# Reading a minibinder's interface with a bacterial PH domain

The target is a Pleckstrin homology (PH) domain-containing protein from Tenacibaculum: MYGNSQSKVKISDNKVIIFGMYGLELPISNIENIQLSDTIPEIITKTNGFNSGNVKKGYFDLKYFGESHLLINSGNPPYLIISAKNAKKVILNLENAKETKRLFNEIKKQLSL

The starting binder is a helical miniprotein of 91 residues: MAFEKFFFEEFSEEAFEKLKEILEELKEKFEDDDLTESDLAEVLDIMDEIYEVAFELGESAFEALINNEAFKELKDQFQELVDEYDKRNNQ

Computed backbone of the complex, before any changes:
């Protein structure tokens, strides 16, 4: 079991909870849309965060999206893109595609409740 | 309740001291032009673990962590070091 990316994200108490220095809590009721994408827009600059190799966490200014909250753990698509009320887009992936897709499906299930 | 608060206080004291010592070491490496991305990633991993442990201890412990002024200062120190590193390396 390499990387414990699933232990860094939890769905609890009607929130998506992403732990860590650059983490966040996102009420499910605030989520307007989620999607999987094989790409993200070009990163223009890091505004406040951590950028090392394939890991990008914190706030980054992206082409088209503007300032977004990145929680990128690997160079492995797809990326989960979350749009929420009055909030920056959240873009995240996990160590591998299977884990990212599983998280997408878990959130999608909560949204249909 | 008393046990939850006691365990959090012991955990946070040890965790913050470890984090402080590592940050001091990394600041010295930065001044000696020896700091690496791997060094910074190690601190990020420690911070993420602190959040995870606090969450597992309970909602009260997690709230205490995110509102703790000493922890906020350590986070600010880490981010400042990251920013200084990035500036020197044109990132």
């Amino acid at each position: 079991m390499y990387g414990n990316s699933q232990s860094k994200v939890k769905i609890s108490d009607n929130k998506v909870i992403i732990f860590g220095m650059y983490g966040l809590e996102l009420p499910i009721s605030n989520i307007e849309n989620i999607q999987l994408s094989d790409t993200i827009p070009e990163i223009i600059t890091k505004t406040n965060g951590f950028n090392s190799g394939n890991v990008k966490k914190g706030y980054f200014d992206l082409k088209y999206f503007g300032e977004s909250h990145l929680l990128i753990n690997s160079g492995n698509p797809p990326y989960l893109i979350i749009s929420a009320k009055n909030a920056k887009k959240v873009i995240l992936n996990l160590e591998n595609a299977k884990e990212t897709k599983r998280l997408f499906n878990e959130i999608k299930k909560q949204l249909s409740l | 309740m008393a046990f939850e608060k006691f365990f959090f206080e012991e955990f946070s004291e040890e965790a913050f001291e470890k984090l402080k010592e590592i940050l001091e070491e990394l600041k010295e490496k930065f001044e000696d032009d020896d700091l690496t991305e791997s060094d910074l990633a190690e601190v990020l991993d420690i911070m993420d673990e602190i959040y995870e442990v606090a969450f597992e201890l309970g909602e009260s412990a997690f709230e205490a962590l995110i509102n703790n002024e000493a922890f906020k200062e350590l986070k600010d120190q880490f981010q400042e070091l990251v920013d200084e590193y990035d500036k020197r390396n044109n990132q």

The site combines exposed hydrophobic side chains with several lysines. The target's Phe19, Gly20, Met21 and Tyr22 form a loop, and its Phe50 sits on a strand. The binder meets them mainly with helices 2 and 4, while helix 3 reaches the target's Phe19.

All structures and binding outcomes here are predictions from modelled interfaces, not measurements. Each variant is built on the best design so far and compared with it. Residues are the binder's unless assigned to the target.

## Along helix 2

Q: What would you expect if L40F/Y51N were applied to the binder?

A: Expect weaker binding, so neither swap stays. Phe40 presses on the target's Phe50, which Leu40 only grazed. Asn51 trades the tyrosine's packing on target Gly20 and Met21 for Phe19. Asp48 loses its hydrogen bond and salt bridge, and Phe78 leaves target Phe50, possibly outweighing the new contacts.

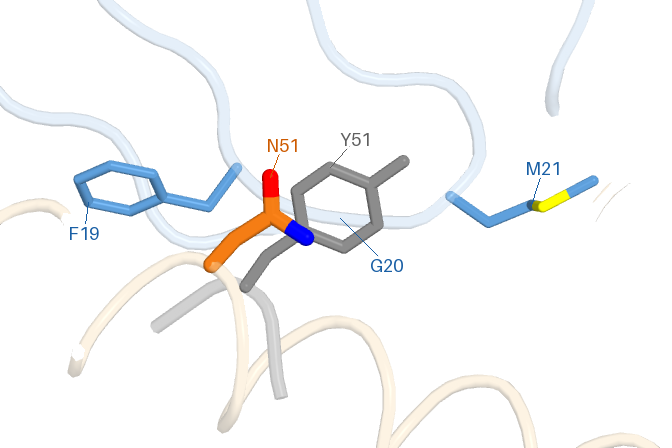
Y51N beside target Phe19, Gly20 and Met21, with the old side chain gray, the new one orange and target residues blue. Each close-up shows one of several predicted models, with close polar atoms joined by dashes; the text counts only contacts that most of the models share.

Q: Could E52K/F55W weaken the interaction?

A: Unlikely; predicted binding stays similar, and the pair is set aside. Lys52 rests against the target's Lys8, where Glu52 had no steady partner. Trp55 still covers target Ile17 and Phe19 but exchanges Lys10 for Ser12, suggesting room for a larger ring.

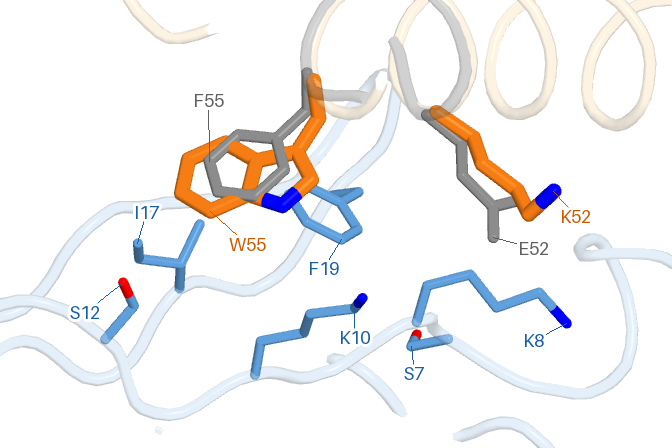
E52K/F55W near target Lys8, Lys10, Ser12, Ile17 and Phe19.

Q: Is binding enhanced by the E37V/L40F/L44I variant?

A: No, it is predicted to diminish. Val37 gives up a hydrogen bond to target Ser52, and both it and Phe40 pack on target Phe50. Ile44 misses target Met21, which leucine reached. Phe78 and Val82 lose target Phe50, perhaps crowded out, and Asp48 loses its salt bridge.

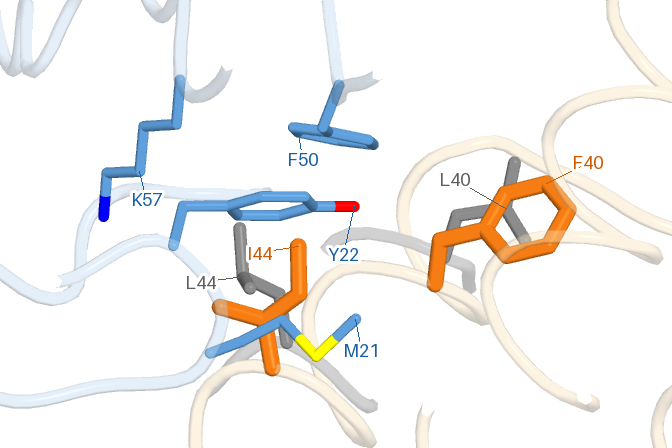
L40F/L44I with target Met21, Tyr22 and Phe50.

Q: Could L44E/E52N/V82I cost the binder some of its grip?

A: Yes, the modelled grip loosens greatly. Leu44 lay against the target's Met21, Tyr22 and Phe50. Glu44 keeps only Phe50 of these and forms a salt bridge with target Lys57, probably poor compensation for putting charge in a hydrophobic patch. Asn52 touches target Lys8, and Ile82 preserves valine's contact.

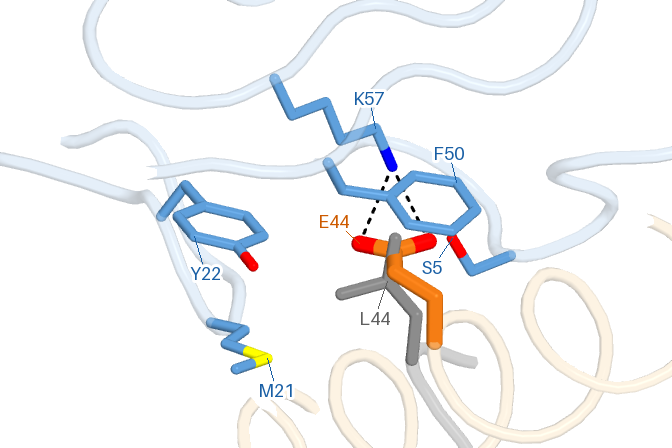
L44E among target Met21, Tyr22, Phe50 and Lys57.

## Helix 4 and its neighbours

Q: How does F55L/F78E/Q79S look for binding?

A: Very poor in the prediction, with no reliable bound arrangement. The swaps remove the ring lying on target Ile17 and Phe19, put charge where Phe78 met target Phe50, and shorten the glutamine that hydrogen-bonded to target Tyr22 and Gly49. Any of these could contribute.

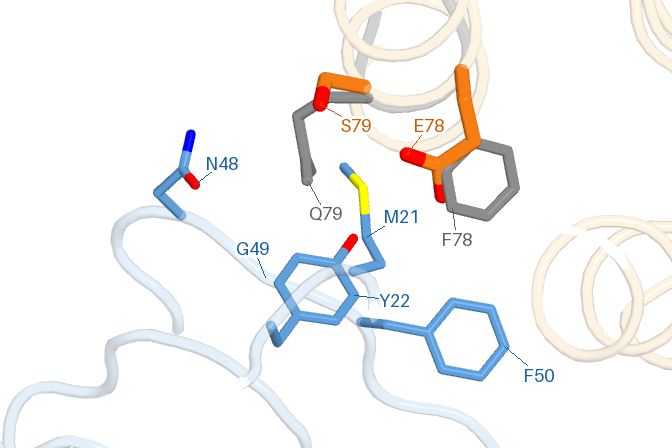
F78E/Q79S laid onto the earlier design's pose, near target Tyr22, Gly49 and Phe50.

Q: What would you expect from A41V/K75F?

A: Expect much weaker binding. On helix 2, Val41 packs on the target's Phe50, which alanine hardly reached. Phe75 touches target Met21, as lysine did. These contacts do not explain the drop.

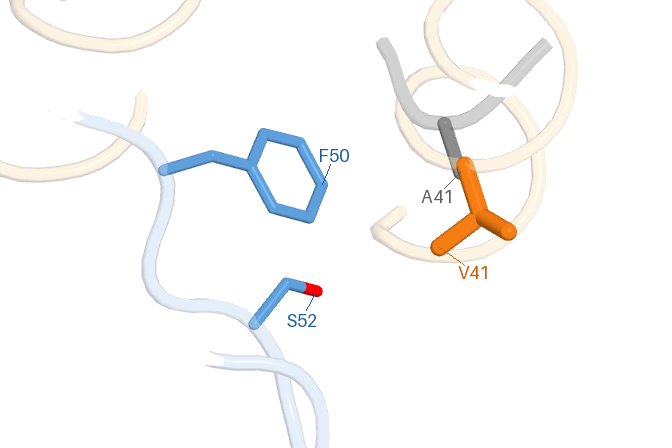
A41V beside target Phe50 and Ser52.

Q: Could F78Y/D86E weaken the interaction?

A: Yes, it likely does. Tyr78 meets the target's Met21 instead of Phe50, while Glu86 keeps the salt bridge to target Lys46. The added hydroxyl may suit these hydrophobic surroundings poorly, though the longer acid could also matter.

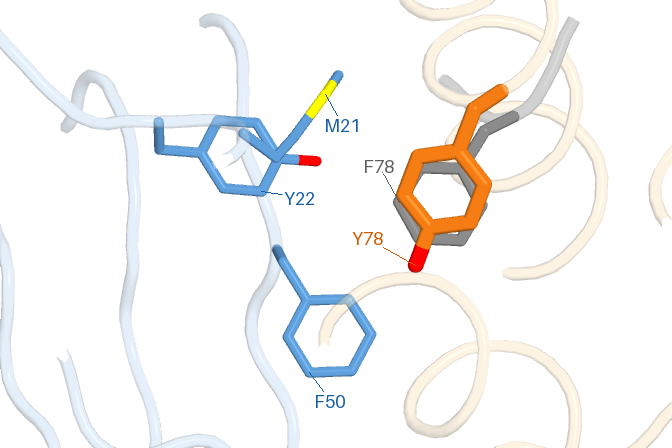
F78Y with target Met21, Tyr22 and Phe50.

## Around the target's Phe19

Q: Is binding enhanced by F55L/Q91E?

A: No, the model has it diminished. Leu55 keeps the target's Phe19 but loses Lys10 and Ile17, so reduced coverage is a plausible cause in this variant. At the binder's tail, Glu91 loses only a faint contact with target Asn51.

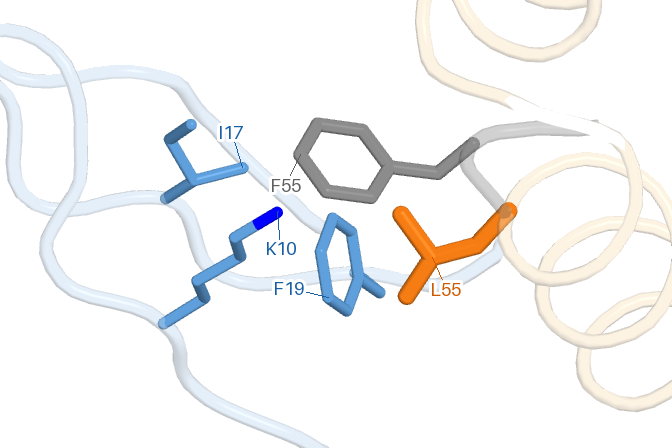
F55L facing target Lys10, Ile17 and Phe19.

Q: Could F55L/F62M/F78P cost the binder some grip?

A: Yes, the predicted grip loosens sharply, and the binder adopts a different pose. Leu55 now meets target Phe19, Leu24 and Glu25, Met62 leaves target Phe19, and Pro78 has no steady contact. Three aromatic rings disappear together, and proline may also distort helix 4.

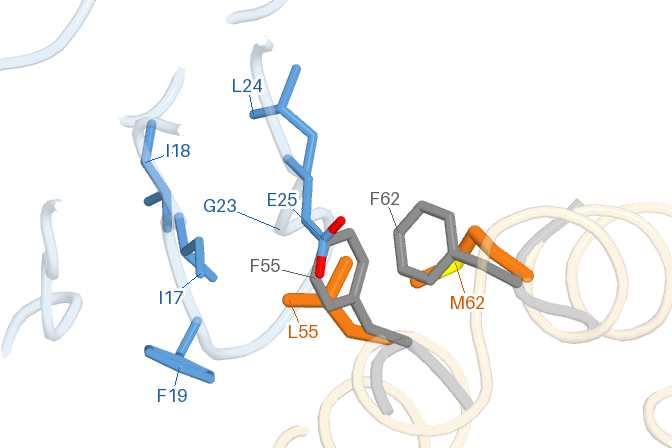
F55L/F62M near target Phe19, Gly23, Leu24 and Glu25, with the old binder laid onto the new pose.

Q: How does E52L look for binding?

A: Unremarkable, with predicted binding about unchanged, so Glu52 stays. Leucine packs on the target's Lys8, as lysine and asparagine did here. That contact alone seems to add little.

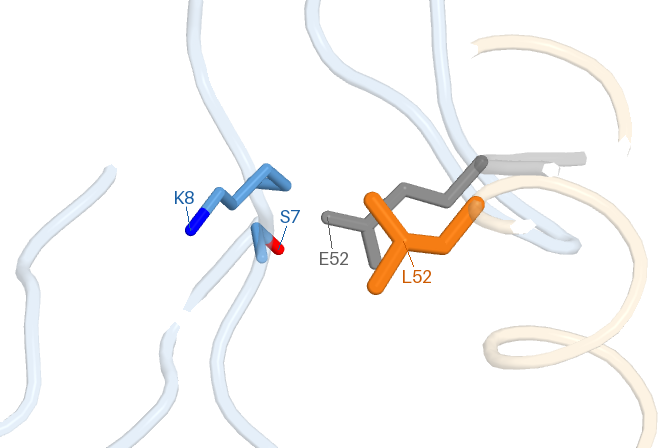
E52L beside target Ser7 and Lys8.

Q: What would you expect if E63R were applied?

A: Expect stronger binding; this becomes the best design so far. Glu63, on helix 3, had no steady partner, whereas arginine forms a salt bridge with the target's Glu25. Turning a like charge into an opposite one apparently outweighs the nearness of the target's positive Lys15.

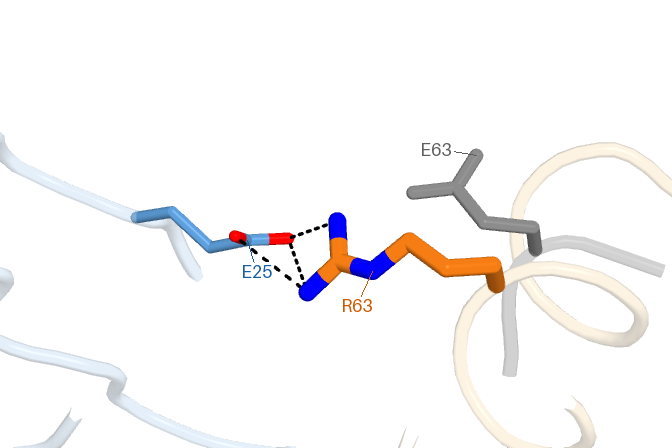
E63R and target Glu25.

## The target's Phe50 and N-terminus

Q: Could L40Y/D45K weaken the interaction?

A: Yes, it likely weakens it greatly. Leu40 now packs on the target's Phe50, as does Tyr40. Lys45 gives up aspartate's contact with target Ser5 and just brushes Met1, while Asp48 loses target Gly20. Extra bulk, or positive charge facing a lysine-rich site, may be responsible.

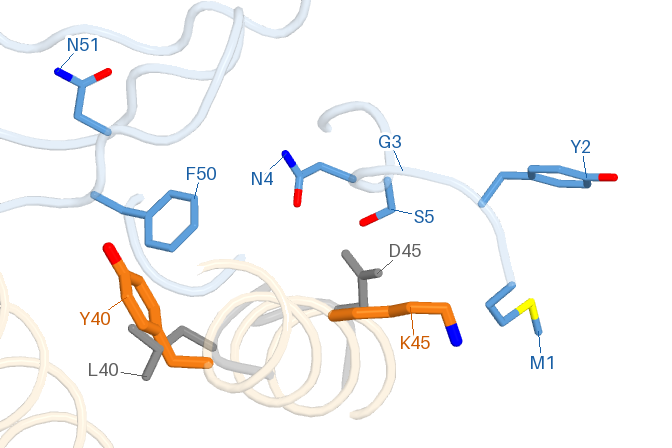
L40Y/D45K with target Met1, Ser5 and Phe50.

Q: Is binding enhanced by S38Y/L40E/D45E?

A: No, it is predicted to fall steeply. Position 38 has no steady contact before or after. Glu40 abandons the target's Phe50, Glu45 trades target Ser5 for a glancing touch on Gly3, and Gln79 loses target Asn48. Replacing hydrophobic packing with charge is a plausible cost.

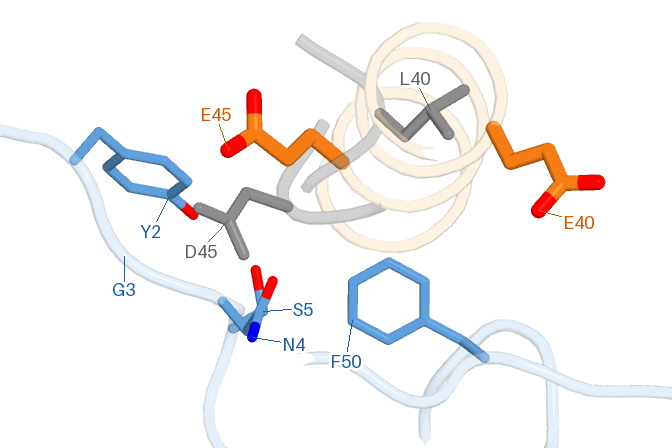
L40E/D45E near target Gly3, Ser5 and Phe50.

## Across both hydrophobic patches

Q: Could F55L/F62Y/Q79H cost the binder some grip?

A: No, the modelled grip stays about as before, and the variant is not kept. The pose shifts: Leu55 and Tyr62 both hold target Phe19 but lose Ile17. His79 replaces glutamine's hydrogen bonds to target Tyr22 and Gly49 with bonds to Met21 and Asn48. Ala41, Val82 and Asp86 gain packing, which may offset losses at Glu37, Asp48 and Glu52. Leucine at 55 is thus tolerable in some company.

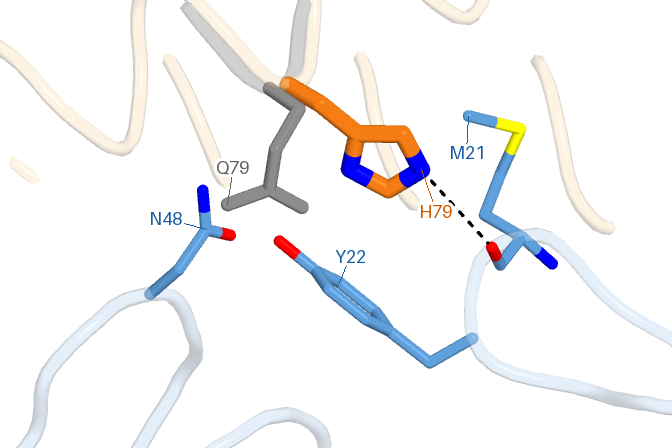
Q79H near target Met21, Tyr22 and Asn48, with the old binder laid onto the new pose.

Q: How does A41L/Y51E/F71L look for binding?

A: Promising: predicted binding improves, and all three swaps carry forward. Leu41 reaches the target's Phe50 and Val55, extending the hydrophobic contact beyond what alanine or valine managed. Glu51 leaves target Met21, packs on Phe19 and Gly20, and hydrogen-bonds to the Gly20 backbone. Asp48 moves from that loop to target Lys8. Position 71 has no steady contact either way. The gain cannot be assigned to one swap.

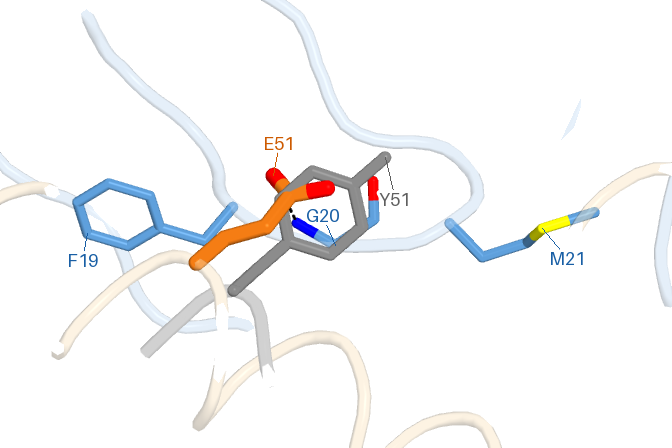
Y51E against target Phe19, Gly20 and Met21.

Q: What would you expect from L44T/F62Q/F78L?

A: Expect far weaker binding, with no dependable pose. Leu44 covered the target's Met21, Tyr22 and Phe50, Phe62 its Phe19, and Phe78, by now, its Met21. Smaller or more polar replacements probably strip too much hydrophobic surface at once.

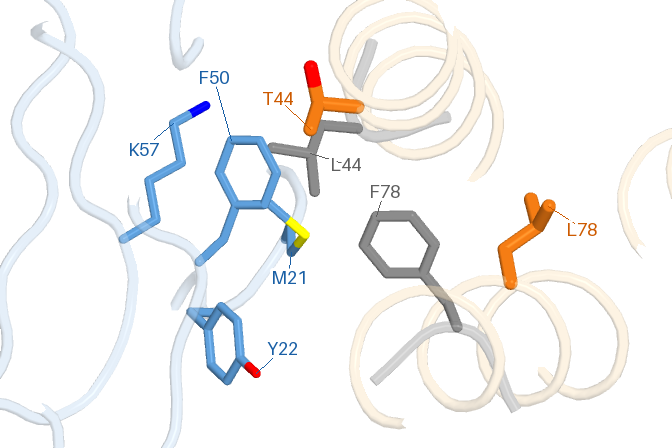
L44T/F78L with target Met21, Tyr22 and Phe50.

## The rim of the site

Q: Could F16L/E37A weaken the interaction?

A: Unlikely; it should strengthen it according to the model, making this the best design so far. Position 16, on helix 1, has no steady target contact either way. Ala37 surrenders the hydrogen bond to target Ser52, while Glu52 gains a salt bridge to target Lys10. The binder may settle differently, but the contacts give no clear cause.

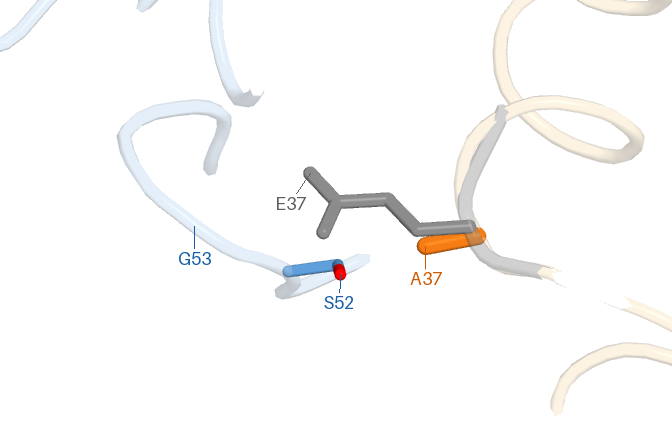
E37A beside target Ser52 and Gly53.

Q: Is binding enhanced by E52L in this new background?

A: No, the prediction is essentially unaltered, and Glu52 stays. Glutamate's salt bridges to the target's Lys8 and Lys10 give way to leucine packing on both, with Phe19 retained. Phe55 also gains target Lys10. Packing along the lysines' carbon chains seems a fair trade for charge pairing.

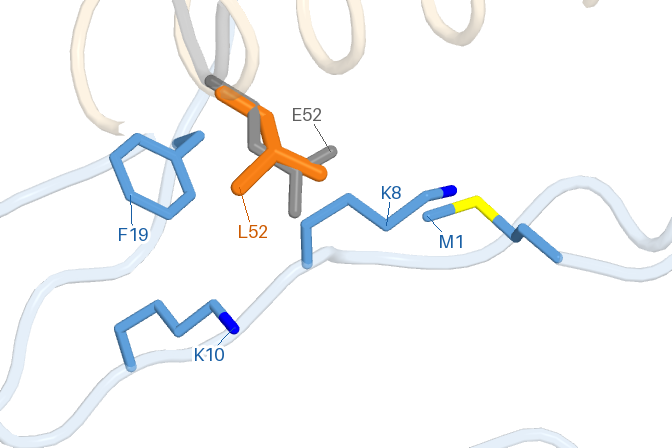
E52L among target Lys8, Lys10 and Phe19.

Q: Could E49D/F62Y cost the binder some grip?

A: No, the computed grip stays about the same, and neither swap is kept. Asp49 preserves the salt bridge to target Lys8. Tyr62 still packs on target Phe19 and adds a hydrogen bond to Glu25. Phe55 gains packing on target Lys10 as Glu52 loses its bridge there, so the changes may cancel.

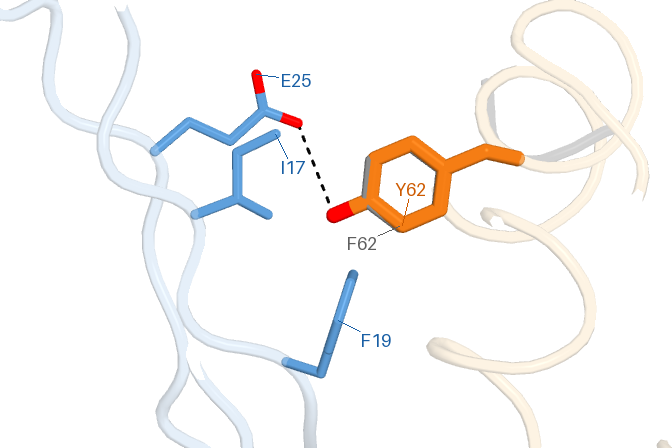
F62Y with target Ile17, Phe19 and Glu25.

## What this target wants

The best design overall carries F16L/E37A/A41L/Y51E/E63R/F71L and is predicted to bind far better than the start, with a confidently modelled interface.

Its sequence is: MAFEKFFFEEFSEEALEKLKEILEELKEKFEDDDLTASDLLEVLDIMDEIEEVAFELGESAFRALINNEALKELKDQFQELVDEYDKRNNQ

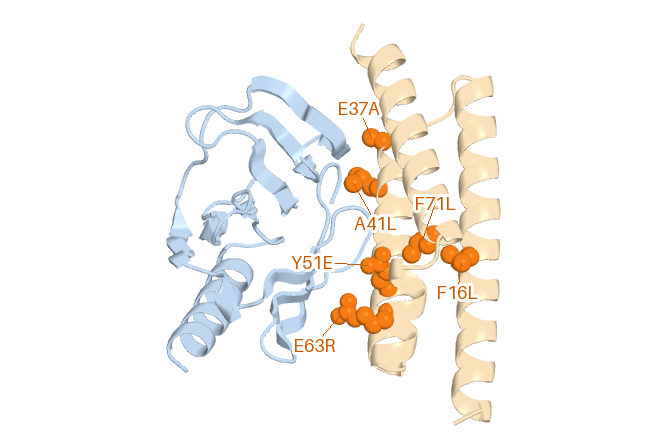
The final complex, with the target pale blue, the binder pale orange and side chains that differ from the start as orange spheres.

The predictions favor a hydrophobic centre. Leu40, Leu41, Leu44 and Val82 surround the target's Phe50, while Leu44, Met47 and Phe78 cover its Met21. Aromatic rings at 55 and 62 suit the target's Phe19, with some latitude for tryptophan at 55 or tyrosine at 62.

Around that centre, they favor matched polar groups: Arg63 for target Glu25, the best-isolated gain, and acids at 49 and 86 for target Lys8 and Lys46. Glu51 and Gln79 supply hydrogen bonds to the target's backbone. Position 52 accepts glutamate or leucine, and 37 needs no hydrogen bond.

The predictions disfavor charge or aromatic bulk at 40, replacing Leu44, Asp45 or Phe78, and removing several large hydrophobic side chains together. Those warnings all come from combined swaps, so each position's share remains uncertain.